User: How can an antibody grip a surface where exposed hydrophobic side chains lie among charges of both signs? My target is a bacterial sugar metabolism transcriptional regulator, possibly a single domain of it.

Target: MILSDLRDYLKAKKTVTLNELVIHFEMDGDALRGMLVKWIKKGKVRQLAVGSDCGTTCTKCDPTLTEFYEWKEEQVKDIKTNA

Starting antibody Fv: VH: QVQLPESGPRLVKPSETLSLTCSVSGESVSHDRDLWTWIRQHPGKGLEWIGNIDHRGKTNYSPSLKTRLTISIDTSKNQFYLRLNSATAADTAVYYCARQNKVYLTPSSPIGIGMVWGQGTTVTVSS VL: DIVMTQSPLSLPVTPGEPASISCRSSQSVRNSNGINLLDWYLQKPGQSPQLLIYLARIRDSGVPDRFSGSGSGTYFTLKISRVEAEDVGVYYCMQSLQYPPTFGQGTKVEIK

Reply: It has to cover the nonpolar patches while giving partners to the charges it takes out of water. All structures and binding changes here are computed by a model, not measured. Numbering runs sequentially along each chain; H: and L: mark the antibody's heavy and light chains, and target residues have no prefix. Each step starts from the parent, the best design so far.

User: H:R33 lies against K13 and K14 and pairs with E73, H:R99 sits near K14, and L:R30 pairs with D53. Is H:R33W+H:R99W+L:R30T worth pursuing?

Reply: No, predicted binding is far worse, and no reliable pose emerges. Losing the salt bridges may be responsible, but no single substitution can be blamed.

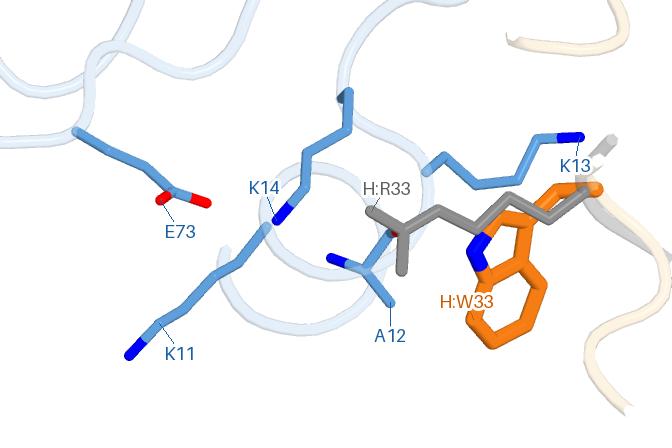
H:R33W near K13, K14 and E73, with the old side chain gray, the new one orange and target residues blue. The close-ups each come from a single predicted structure, whose polar contacts are dashed; only those that persist from model to model count as bonds in the text.

User: L:S61, in CDR-L2, only grazes R46. Does L:S61W bind better or worse than the parent?

Reply: Better; predicted binding improves, and this becomes the parent. The tryptophan rests against R46 and K72 and hydrogen-bonds to E70. Its broad ring probably suits those long basic side chains, while its NH can serve the carboxylate.

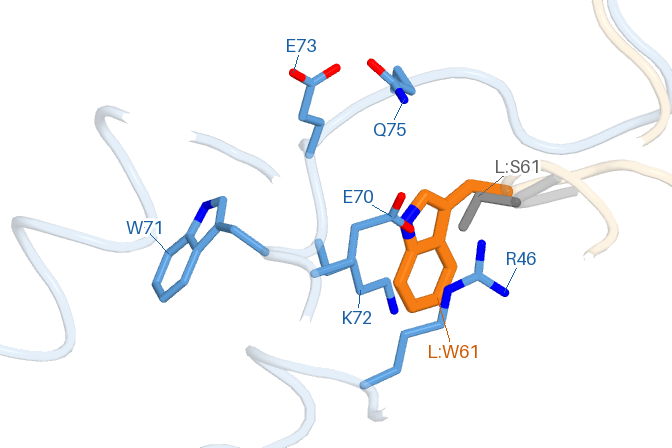
L:S61W with R46, E70 and K72.

User: L:R57, in the same loop, touches V50 and hydrogen-bonds to the A49 backbone. Explain what L:R57G does.

Reply: It leaves modelled binding about unchanged, so the parent stays. Glycine makes no lasting contact, but L:I58 picks up V50, which may compensate.

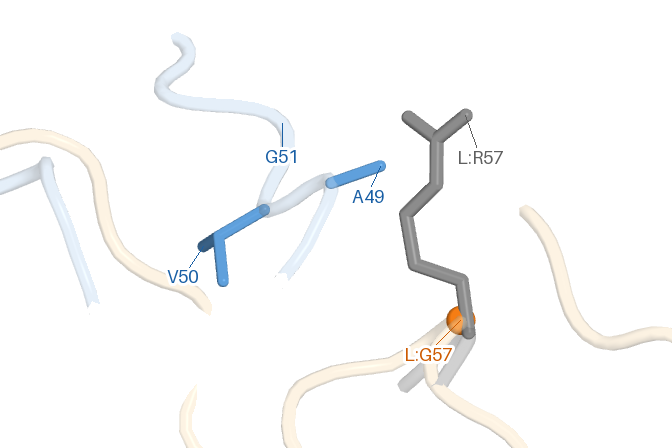
L:R57G beside A49, V50 and G51.

User: H:Y104, in CDR-H3, has a backbone hydrogen bond to T17. Up, down or flat after H:Y104H?

Reply: Down, in the prediction. Histidine lies against E20 and the bond to T17 disappears, a loss that new packing elsewhere apparently fails to repay.

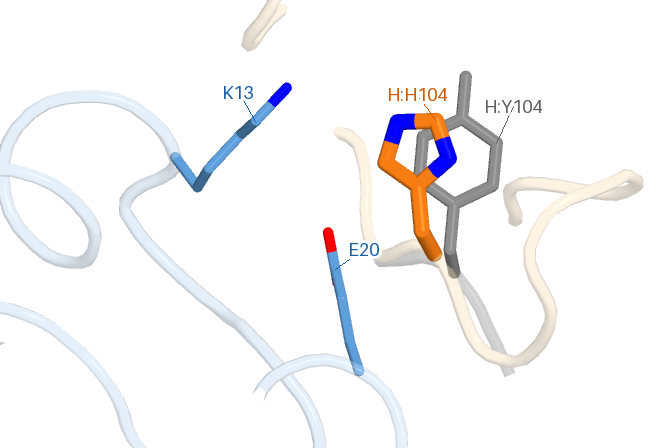
H:Y104H with K13 and E20.

User: H:V29, in CDR-H1, has no stable contact with the target. Is H:V29S worth pursuing?

Reply: Yes, it is predicted to bind better and is carried forward. Serine makes no stable contact either. Elsewhere, H:R33 trades E73 for E20, H:L105 reaches F68, and hydrogen bonds to K13 are lost. The effect may be indirect; the contacts don't clearly explain it.

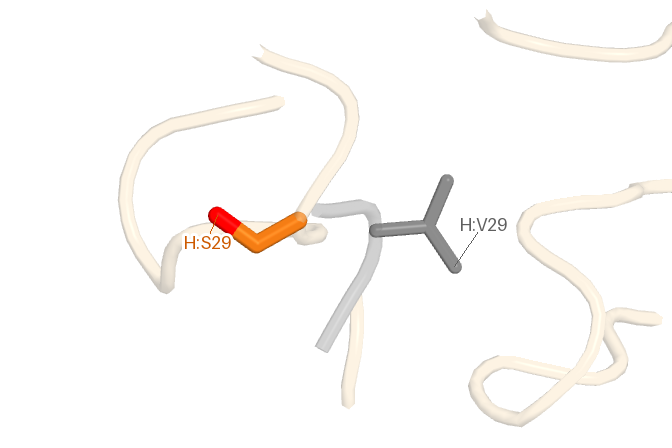
H:V29S, with the old binder laid onto the new pose and no target residue close enough to draw.

User: H:N101 now has no steady partner, H:L105 touches F68 and bonds through its backbone to N19, and L:I35 nestles among V50, T66 and F68. Would H:N101L+H:L105R+L:I35F bind better or worse?

Reply: Much worse by prediction, and the antibody cannot be placed with confidence. Added charge or bulk around F68 could disturb the nonpolar packing, though these substitutions aren't separated.

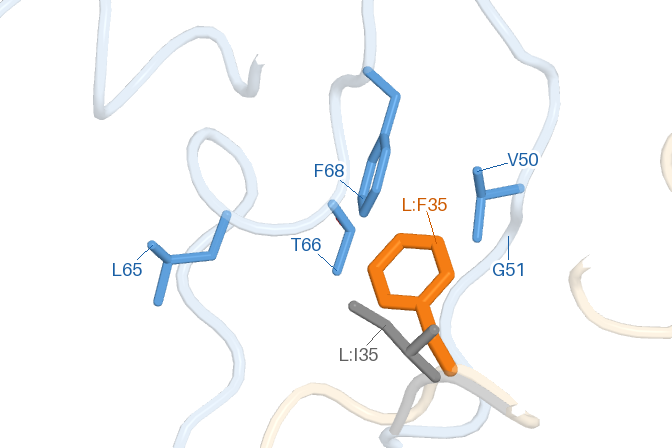
L:I35F laid onto the earlier design's pose, with V50, T66 and F68.

User: H:R99, in CDR-H3, forms a salt bridge with E73 but sits near the like charge of K14. What does H:R99Y do?

Reply: It impairs computed binding. Tyrosine meets K77 and the pose shifts, taking H:I111 and L:L55 off F68. The arginine's charge pair probably helps position the antibody.

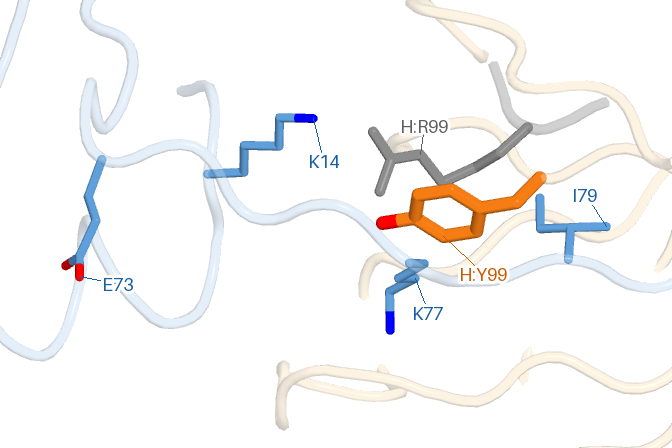
H:R99Y with K14, E73 and K77.

User: H:D34 in CDR-H1, and H:N101 and H:G114 in CDR-H3, all lack steady target contacts. Up, down or flat after H:D34Y+H:N101Q+H:G114K?

Reply: Up, the model predicts, and all three join the parent. H:Y34 and H:Q101 lie against K14, the glutamine hydrogen-bonds to the backbone and side chain of T15, and H:K114 forms a salt bridge with E70. Longer side chains seem to span gaps, although the credit belongs to the set.

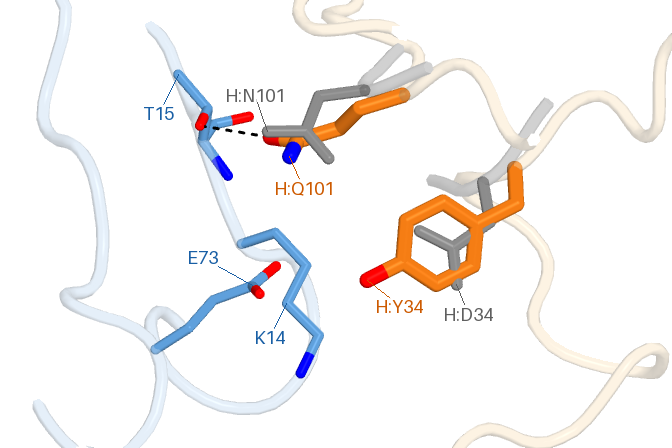
H:N101Q and H:D34Y with K14, T15 and E73.

User: H:R33 now pairs with E20 and leans on K13 despite their like charges. Is H:R33Y worth pursuing?

Reply: No, it is expected to bind worse. Tyrosine touches A12 and K13 but cannot replace the salt bridge. The pose moves, parting H:D32 from K13 and H:Y34 from K14, which suggests that arginine helps hold this loop in place.

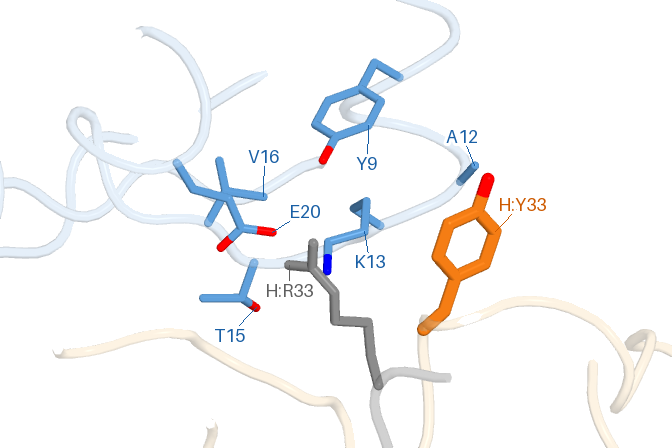
H:R33Y with A12, K13 and E20.

User: L:G34, in CDR-L1, just brushes G51. I'm deciding whether to order L:G34D. Better or worse?

Reply: Neither; predicted binding is about the same, and the parent stays. Aspartate adds backbone hydrogen bonds with S52 and touches C54. Those bonds may merely replace ones to water.

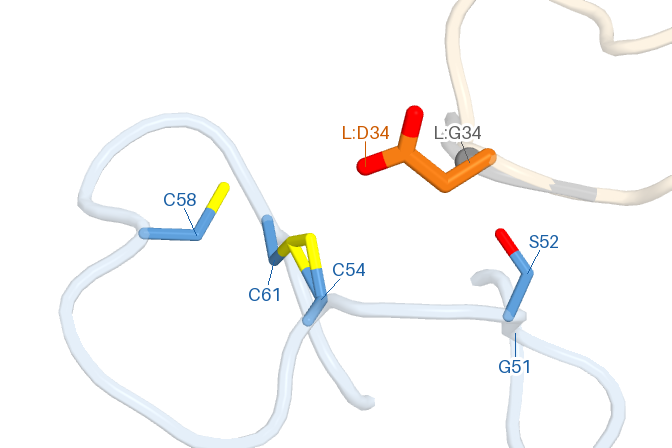
L:G34D with G51, S52 and C54.

User: H:I111 rests on F68, L:R59 has a backbone hydrogen bond to R46, and L:D60 scarcely reaches R46. Explain what H:I111F+L:R59Y+L:D60G does.

Reply: It severely impairs modelled binding. L:Y59 keeps the backbone bond, but neither H:F111 nor L:G60 holds a target contact, and the pose shifts. Lost packing on F68 is one plausible cause, entangled with the other changes.

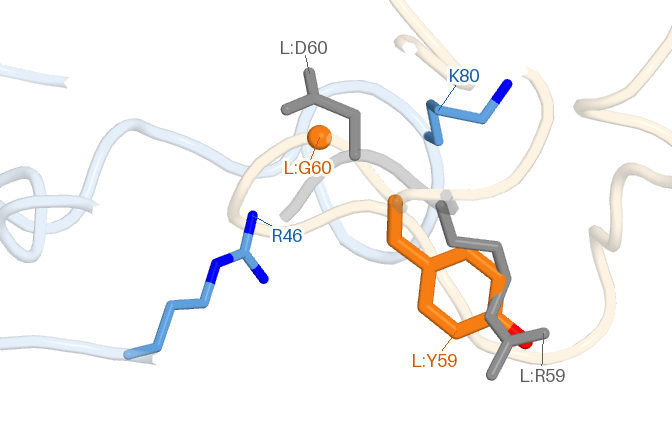
L:R59Y and L:D60G with R46 and K80.

User: H:L105, in CDR-H3, also lies against F68. Up, down or flat after H:L105P?

Reply: Down, as computed. Proline touches T17 and regains the backbone bond to N19, but leaves F68, while H:R99 loses E73. Leucine's reach to the aromatic ring seems worth more than the new contacts.

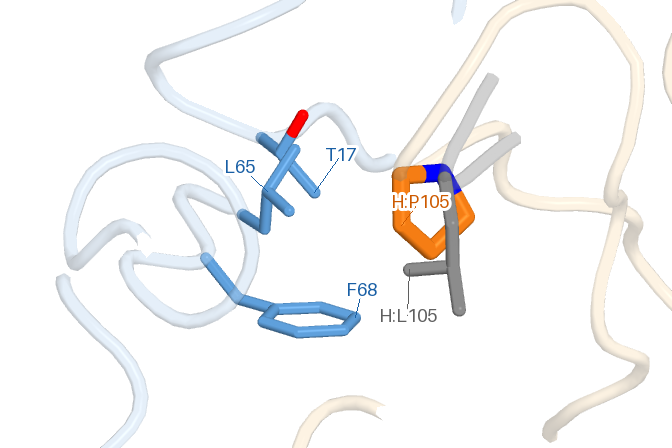
H:L105P with T17, L65 and F68.

User: H:R99 pairs with E73, H:Y104 now only skims T17 and E20, and H:L105 covers F68. Is H:R99L+H:Y104D+H:L105Y worth pursuing?

Reply: No, predicted binding falls sharply. In a shifted pose, leucine meets V76 and I79, aspartate hardly reaches E20, and tyrosine lies on T17. Giving up the E73 and F68 contacts while putting an acid near E20 could all contribute.

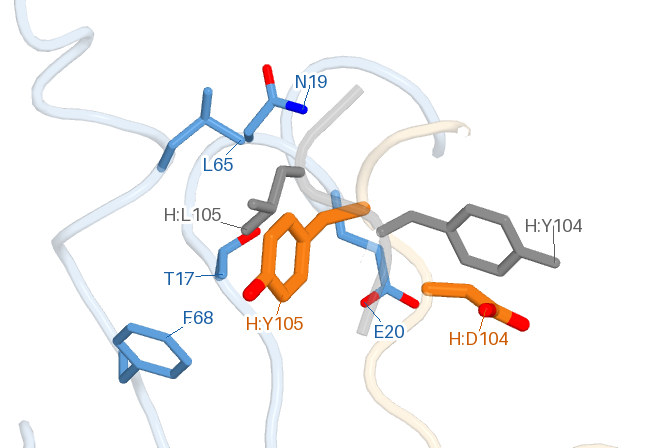
H:L105Y and H:Y104D with T17, E20 and F68.

User: L:D60, in CDR-L2, makes only glancing contact with R46. Does L:D60W bind better or worse than the parent?

Reply: Far worse, in the model. Tryptophan settles against E73, while H:Q101 loses its bond to the T15 backbone and L:L55 leaves V50. Both variants lacking this aspartate fare badly, so it may support the loop or the local charge balance, but its direct contacts don't explain so large a drop.

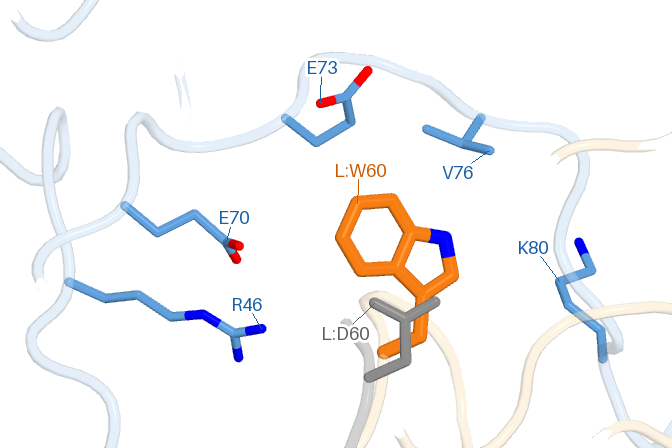
L:D60W with R46, E70 and E73.

User: The framework residue L:Y54 hydrogen-bonds to R46 and E70 and touches L48. What does L:Y54R do?

Reply: It greatly impairs predicted binding. Arginine keeps the L48 contact and forms a salt bridge with E70, but brings positive charge beside R46, and H:K114 no longer packs against E70. Neutral tyrosine probably fits because it can serve both target charges.

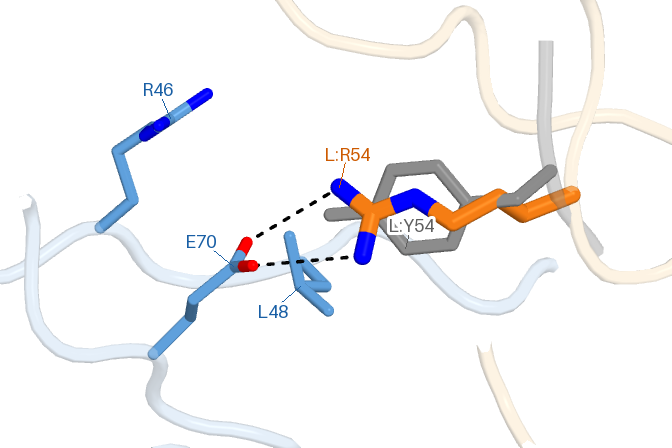
L:Y54R with R46, L48 and E70.

User: Which design comes out best overall?

Reply: The one carrying H:V29S+H:D34Y+H:N101Q+H:G114K+L:S61W. It is predicted to bind far better than the start, with a confidently modelled interface.

Its sequence: VH: QVQLPESGPRLVKPSETLSLTCSVSGESSSHDRYLWTWIRQHPGKGLEWIGNIDHRGKTNYSPSLKTRLTISIDTSKNQFYLRLNSATAADTAVYYCARQQKVYLTPSSPIGIKMVWGQGTTVTVSS VL: DIVMTQSPLSLPVTPGEPASISCRSSQSVRNSNGINLLDWYLQKPGQSPQLLIYLARIRDWGVPDRFSGSGSGTYFTLKISRVEAEDVGVYYCMQSLQYPPTFGQGTKVEIK

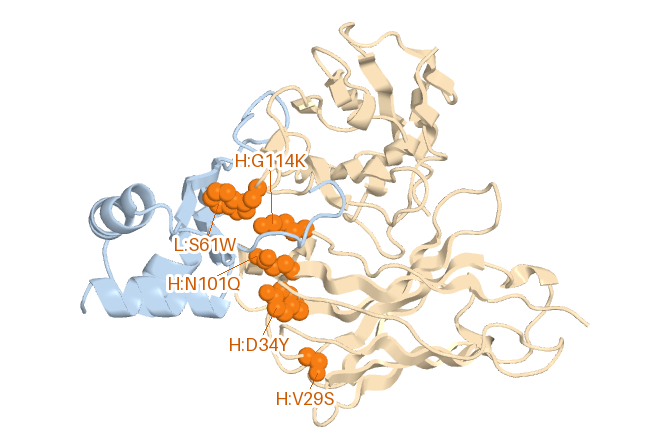
The whole final complex, with the target pale blue, the binder pale orange and side chains that differ from the start as orange spheres.

User: What does this target want from a binder?

Reply: The predictions favor aliphatic side chains around F68, supplied by H:V103, H:L105, H:I111, L:I35 and L:L55. Where R46 and E70 lie together, they favor neutral aromatics that can hydrogen-bond, L:Y54 and L:W61. Positive side chains meet the target's acids: H:R33 at E20, H:R99 at E73 and H:K114 at E70. That lysine is supported only as a set with H:Y34 and H:Q101, which engage K14 and T15. H:S29, H:Y104 and L:D60 are preferred over the alternatives tried, despite little or no direct contact.

The predictions argue against trading those paired arginines for aromatics, uncovering F68, or placing positive charge at L:54 beside R46. A new contact seems to help only if it outweighs what it displaces.